Tuning a nanobody against a Nocardioides thioesterase, step by step

The target is a thioesterase, an enzyme that cuts thioester bonds, from an unclassified Nocardioides; the sequence may be one domain of it.

Target sequence: MADLPERLAAIFADPPCAASLSTRVLDTRLRVAEPDATADAAHFSLELPQEAFGATGTAESYYLFLAASKALSGHVWAMYGDPGSEIESSMSLFSSVREPGTLTLTTEVLKKGRTIAFFRVTIQQNRKVIAECRSTRVFQA

The site combines greasy and charged surface. Helices supply E6, R7, A10, I11, W77, M79 and Y80, and strands supply K112, I116 and A117. Loops add M1 to D3, D14, P16, G81 to G84, G113 to T115 and F139 to A141.

The binder is a nanobody, with three variable loops (CDR1 to CDR3) on a framework. Its residues are numbered in order along the chain shown.

Starting binder: QVQLQESGGGLVQPGGSLRLSCAASGSISSFNSLGWYRQPPGKQREWVATINRRGSTLYADSVKGRFAISRDNAKNTVYLQMNDLKPEDTAVYYCNAVSLQSESWGQGTQVTVSS

In the starting model, the binder's L100 (CDR3) packs across the target's Y80, K112, T115, I116, A117 and F139. Binder L58 covers target A10, I11 and W77, while binder R54 forms a salt bridge with target D82. Structures and binding effects here are all computed, not measured, and need experimental confirmation. Each step mutates the reference, the best design so far.

1. Problem: S33H in CDR1 swaps a small side chain for a ring, and R53Y in CDR2 swaps a positive charge for an aromatic. What happens to predicted binding? Solution: The double mutant is expected to be a far weaker binder, so the reference stays. Binder S33 only grazes target Y80 and G81, while R53 hydrogen-bonds to target Q140. The variant has no reliable modelled pose, so its new contacts cannot be read. Bulk at 33 may be one problem, but the pair is not separated.

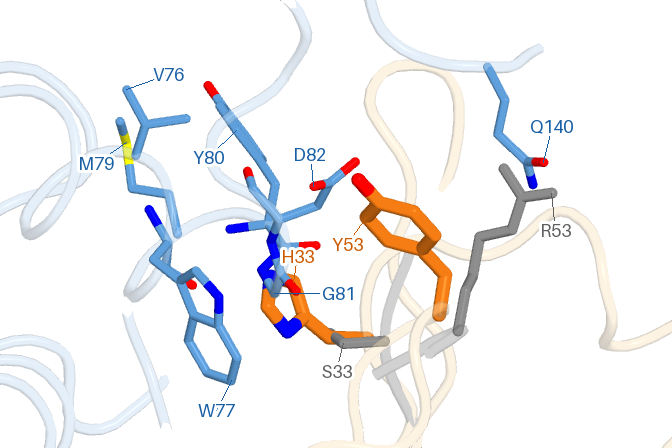
S33H and R53Y laid onto the earlier design's pose, old side chains gray, new ones orange, and target residues including Y80, D82 and Q140 blue. Throughout, dashed lines are the polar contacts of just the one model drawn; a bond that most other predictions lack is treated as absent in the text.

2. Problem: N32L in CDR1 replaces a polar side chain with a greasy one, and L100I in CDR3 reshapes a greasy one. Is the pair an improvement? Solution: It is superior by the score and becomes the new reference. Binder N32 touches only target Y80; L32 reaches F139 too, and a greasy side chain plausibly suits these aromatics better. I100 actually loses contacts with Y80, I116 and A117, plus its backbone hydrogen bond to K112. Binder S33 gains a hydrogen bond to the backbone of Y80. The two mutations share the credit.

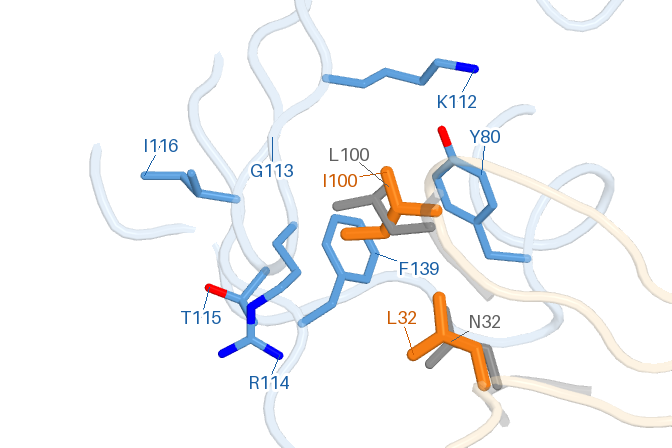
N32L and L100I beside target residues including Y80, K112, I116 and F139.

3. Problem: R53P in CDR2 brings in a rigid residue, and I100T in CDR3 a smaller, more polar one. Does the reference tolerate them? Solution: Together they are predicted to diminish binding severely, and the reference is kept. Binder R53 hydrogen-bonds to the backbone of target Q140, and I100 packs on target K112, T115 and F139. The model cannot place the variant dependably. Proline's side chain cannot hydrogen-bond and threonine is less greasy, so either change could hurt.

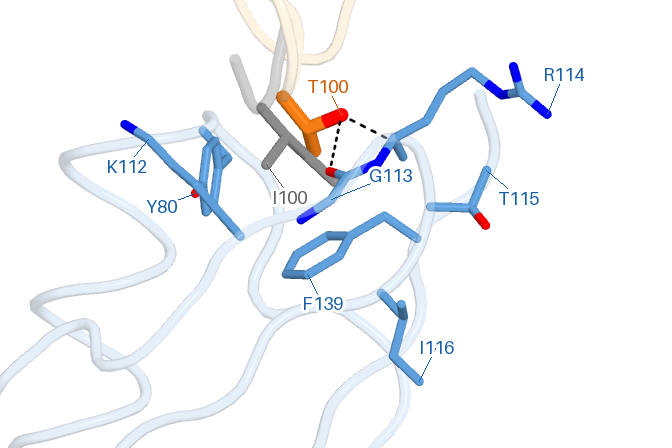
I100T with target residues including Y80, K112, T115 and F139.

4. Problem: S56T, in CDR2, adds one methyl group and keeps the hydroxyl. Is that enough to matter? Solution: The mutation is predicted to leave binding about the same, and the reference does not change. Binder S56 lightly brushes target W77; T56 packs on both W77 and P16. The added surface is small, which may be why the gain in contact does not register.

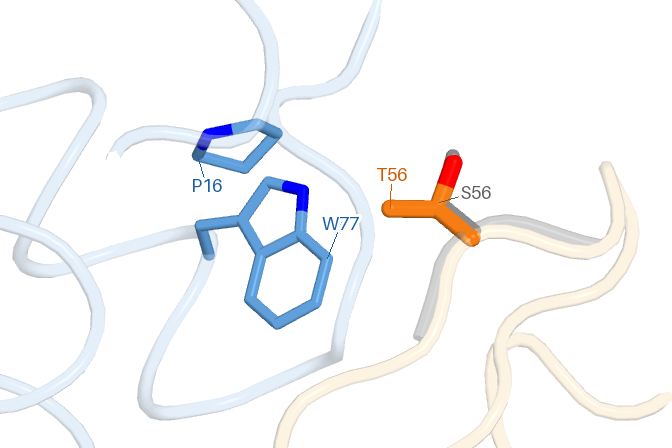
S56T beside target residues P16 and W77.

5. Problem: S56P puts a proline into CDR2, while I100L returns CDR3 to its starting leucine. Where does this pair land? Solution: It is inferior by the score, and by a wide margin, so it is dropped. Binder S56 has little contact to lose, and I100 packs on target K112, T115 and F139; the variant's own pose is too uncertain to read. Since leucine at 100 works in the starting binder, the rigid proline is the likelier culprit, though this pair cannot prove it.

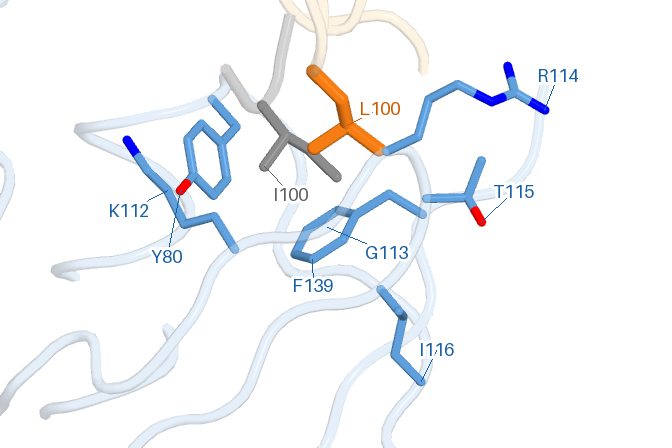
I100L laid onto the earlier design's pose, with target residues including Y80, K112, I116 and F139.

6. Problem: N52D, in CDR2, keeps the side chain's size but adds a negative charge. How does the target respond? Solution: This single mutation is expected to make a far weaker binder, and the reference holds. Binder N52 packs on target G81 and hydrogen-bonds to its backbone, whereas D52 yields no trustworthy pose. The new charge may be repelled by the target's nearby D82.

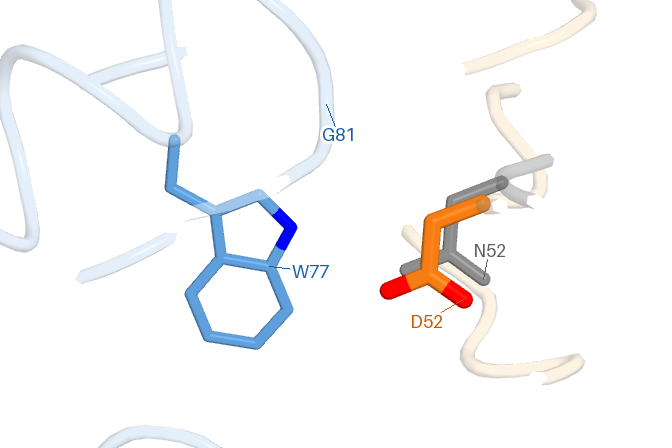
N52D beside target residues W77 and G81.

7. Problem: L58F in CDR2 and S99M in CDR3 both enlarge a side chain. Does more bulk help? Solution: The pair is predicted to diminish binding greatly, leaving the reference in place. Binder L58 packs on target A10, I11 and W77, and S99 just grazes Y80. No new contacts can be assigned with confidence. Phenylalanine may be too large for the space leucine fills, but S99M changes at the same time.

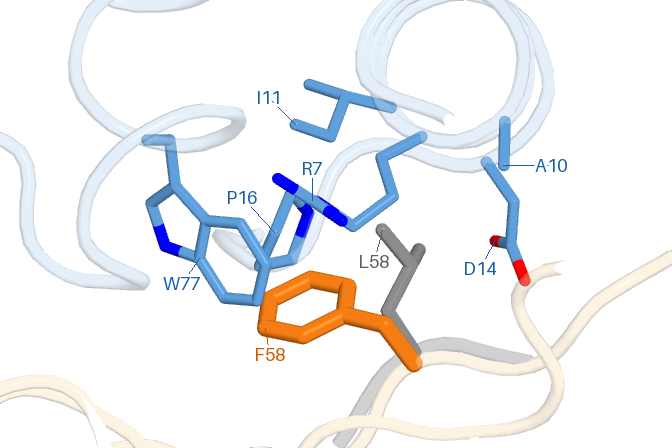
L58F laid onto the earlier design's pose, with target residues including A10, I11 and W77.

8. Problem: S33N in CDR1 and V98I in CDR3 are both modest enlargements. Do they refine the fit? Solution: They are expected to give a weaker binder, so neither is carried forward. Binder S33 trades its hydrogen bond to the backbone of target Y80 for packing on Y80. I98 keeps Y80 and adds M1, but binder L58 loses W77 and E103 loses M1. The lost hydrogen bond may count, though the two mutations remain entangled.

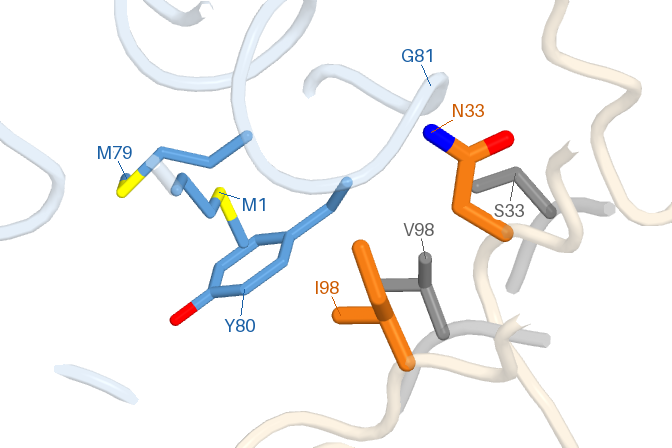
S33N and V98I beside target residues M1, M79, Y80 and G81.

9. Problem: I100F, in CDR3, exchanges a branched greasy side chain for an aromatic ring. Is it a better match? Solution: Yes: it is predicted to boost binding and becomes the new reference. Binder I100 touches target K112, T115 and F139; F100 keeps these, adds Y80, R114, I116 and A117, and regains the backbone hydrogen bond to K112. The larger, flat ring plausibly covers this greasy patch more fully. As the only mutation, it earns the credit.

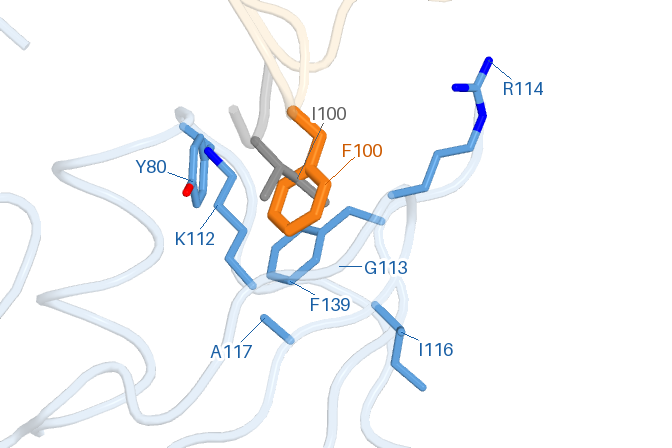
I100F with target residues including Y80, K112, I116, A117 and F139.

10. Problem: S30D in CDR1 adds a negative charge, and R54H in CDR2 replaces arginine with histidine. What is the net effect? Solution: Predicted binding is essentially unchanged, and the reference remains. Position 30 grazes target A141 before and after. Binder R54 has a salt bridge with target D82, and H54 has a hydrogen bond to it instead. That salt bridge may contribute little to the score.

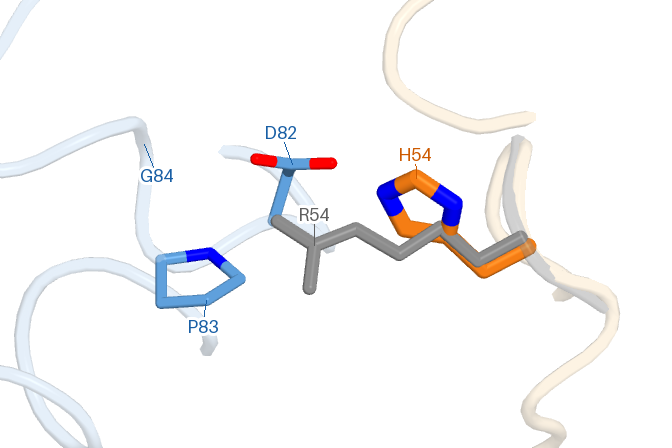
R54H beside target residues D82, P83 and G84.

11. Problem: V98W and F100M, both in CDR3, move an aromatic ring from one position to the other. Does the swap work? Solution: It is far inferior by the score and is not kept. Binder W98 still packs on target Y80, as V98 does. M100 loses I116, A117 and the backbone hydrogen bond to K112, and binder S33 loses its hydrogen bond to Y80. Methionine lacks the flat ring of F100, but the tryptophan may also share the blame.

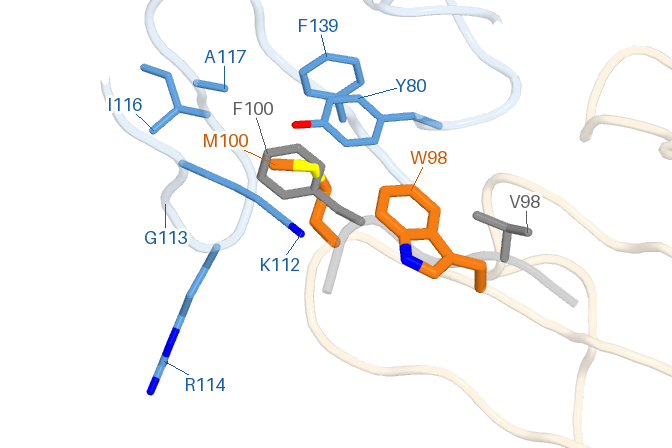
V98W and F100M with target residues including Y80, K112, I116 and F139.

12. Problem: S99Y, in CDR3, replaces a tiny side chain with a large aromatic. Does it find a partner? Solution: The score barely moves, so the reference stands. Binder S99 only skims target Y80, and Y99 makes no lasting contact; binder N52 also stops packing on G81. A big ring that meets nothing plausibly adds nothing.

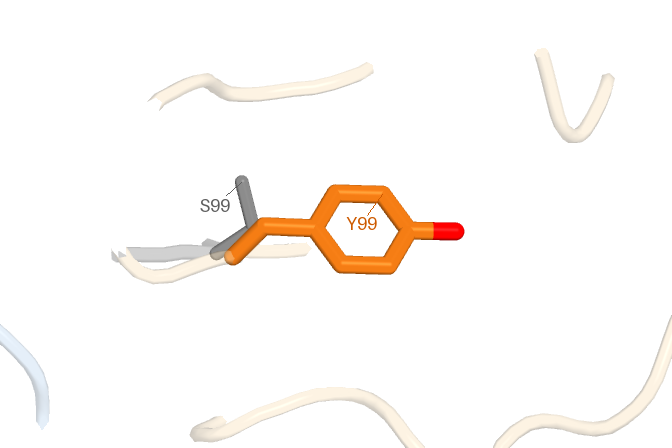
S99Y, with no target residue close enough to be drawn.

13. Problem: L32I in CDR1 is a subtle reshaping, while N52F in CDR2 trades a polar side chain for a large ring. Which way does the balance tip? Solution: The pair is predicted to diminish binding, and the reference is retained. The modelled pose shifts. Binder I32 keeps target Y80 but loses D82 and F139. F52 packs from W77 through G81 yet gives up N52's hydrogen bond to the G81 backbone, which a greasy ring cannot replace. That may explain part of the loss.

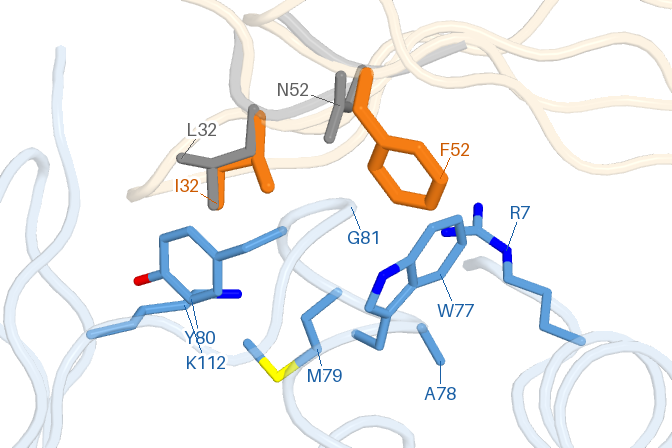
N52F and L32I, with the old binder laid onto the new pose and target residues including W77, Y80 and G81.

14. Problem: R54H now comes alone in CDR2. What does it do by itself? Solution: It is expected to bind about as well as the reference, which is kept. The salt bridge from binder R54 to target D82 gives way to a glancing touch by H54. Binder R53 also pairs with D82, which may be why the loss is tolerated.

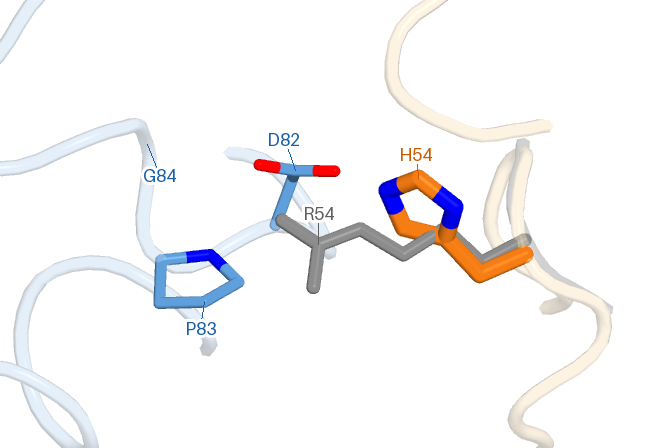
R54H, as a single mutation, beside target residues D82, P83 and G84.

15. Problem: S29D and S30D place two negative charges side by side in CDR1. Does the added charge matter? Solution: Predicted binding holds level, and the reference is unchanged. Binder D29 has no steady target contact, and D30 merely grazes A141, like the serines before them. Elsewhere, binder R53 loses its salt bridge with D82 and W47 its backbone hydrogen bond to D3. The contacts do not explain why these losses cost nothing.

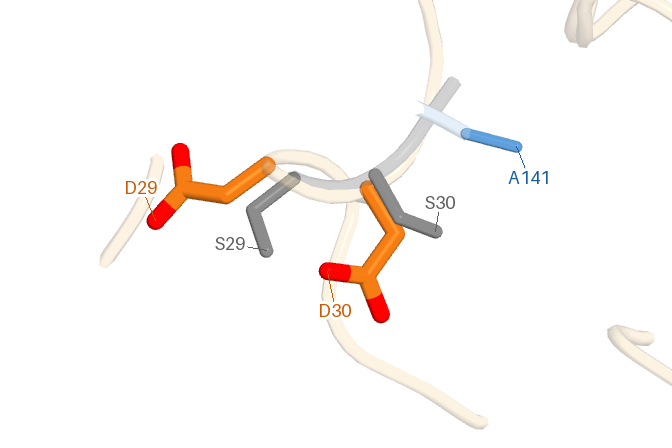
S29D and S30D beside target residue A141.

The best design overall carries N32L and L100F relative to the start, and is predicted to be a far stronger binder; its modelled interface is moderately confident.

Final binder: QVQLQESGGGLVQPGGSLRLSCAASGSISSFLSLGWYRQPPGKQREWVATINRRGSTLYADSVKGRFAISRDNAKNTVYLQMNDLKPEDTAVYYCNAVSFQSESWGQGTQVTVSS

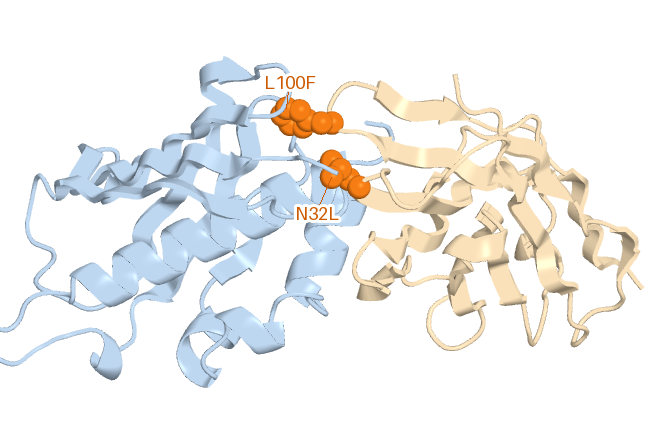
The whole final complex, target pale blue and binder pale orange, with the side chains that differ from the start as orange spheres.

What does this target want from a binder? The predictions favor a large aromatic at 100, where phenylalanine covers the patch from Y80 to F139; isoleucine does less, and threonine and methionine appear only in failing pairs. Leucine at 32 looks suited to Y80 and F139, though it arrives with a second mutation. At 52, they favor a neutral polar side chain that can hydrogen-bond to G81, and aspartate is best avoided. Keeping small S33, R53, L58 and V98 is the cautious choice, since every change there accompanies a loss, but always within a pair. Proline at 53 or 56 is likewise suspect, not proven harmful. Positions 29, 30, 54 and 99 look more forgiving: the aspartates, histidine and tyrosine tried there leave the prediction about level, so they offer freedom rather than gain.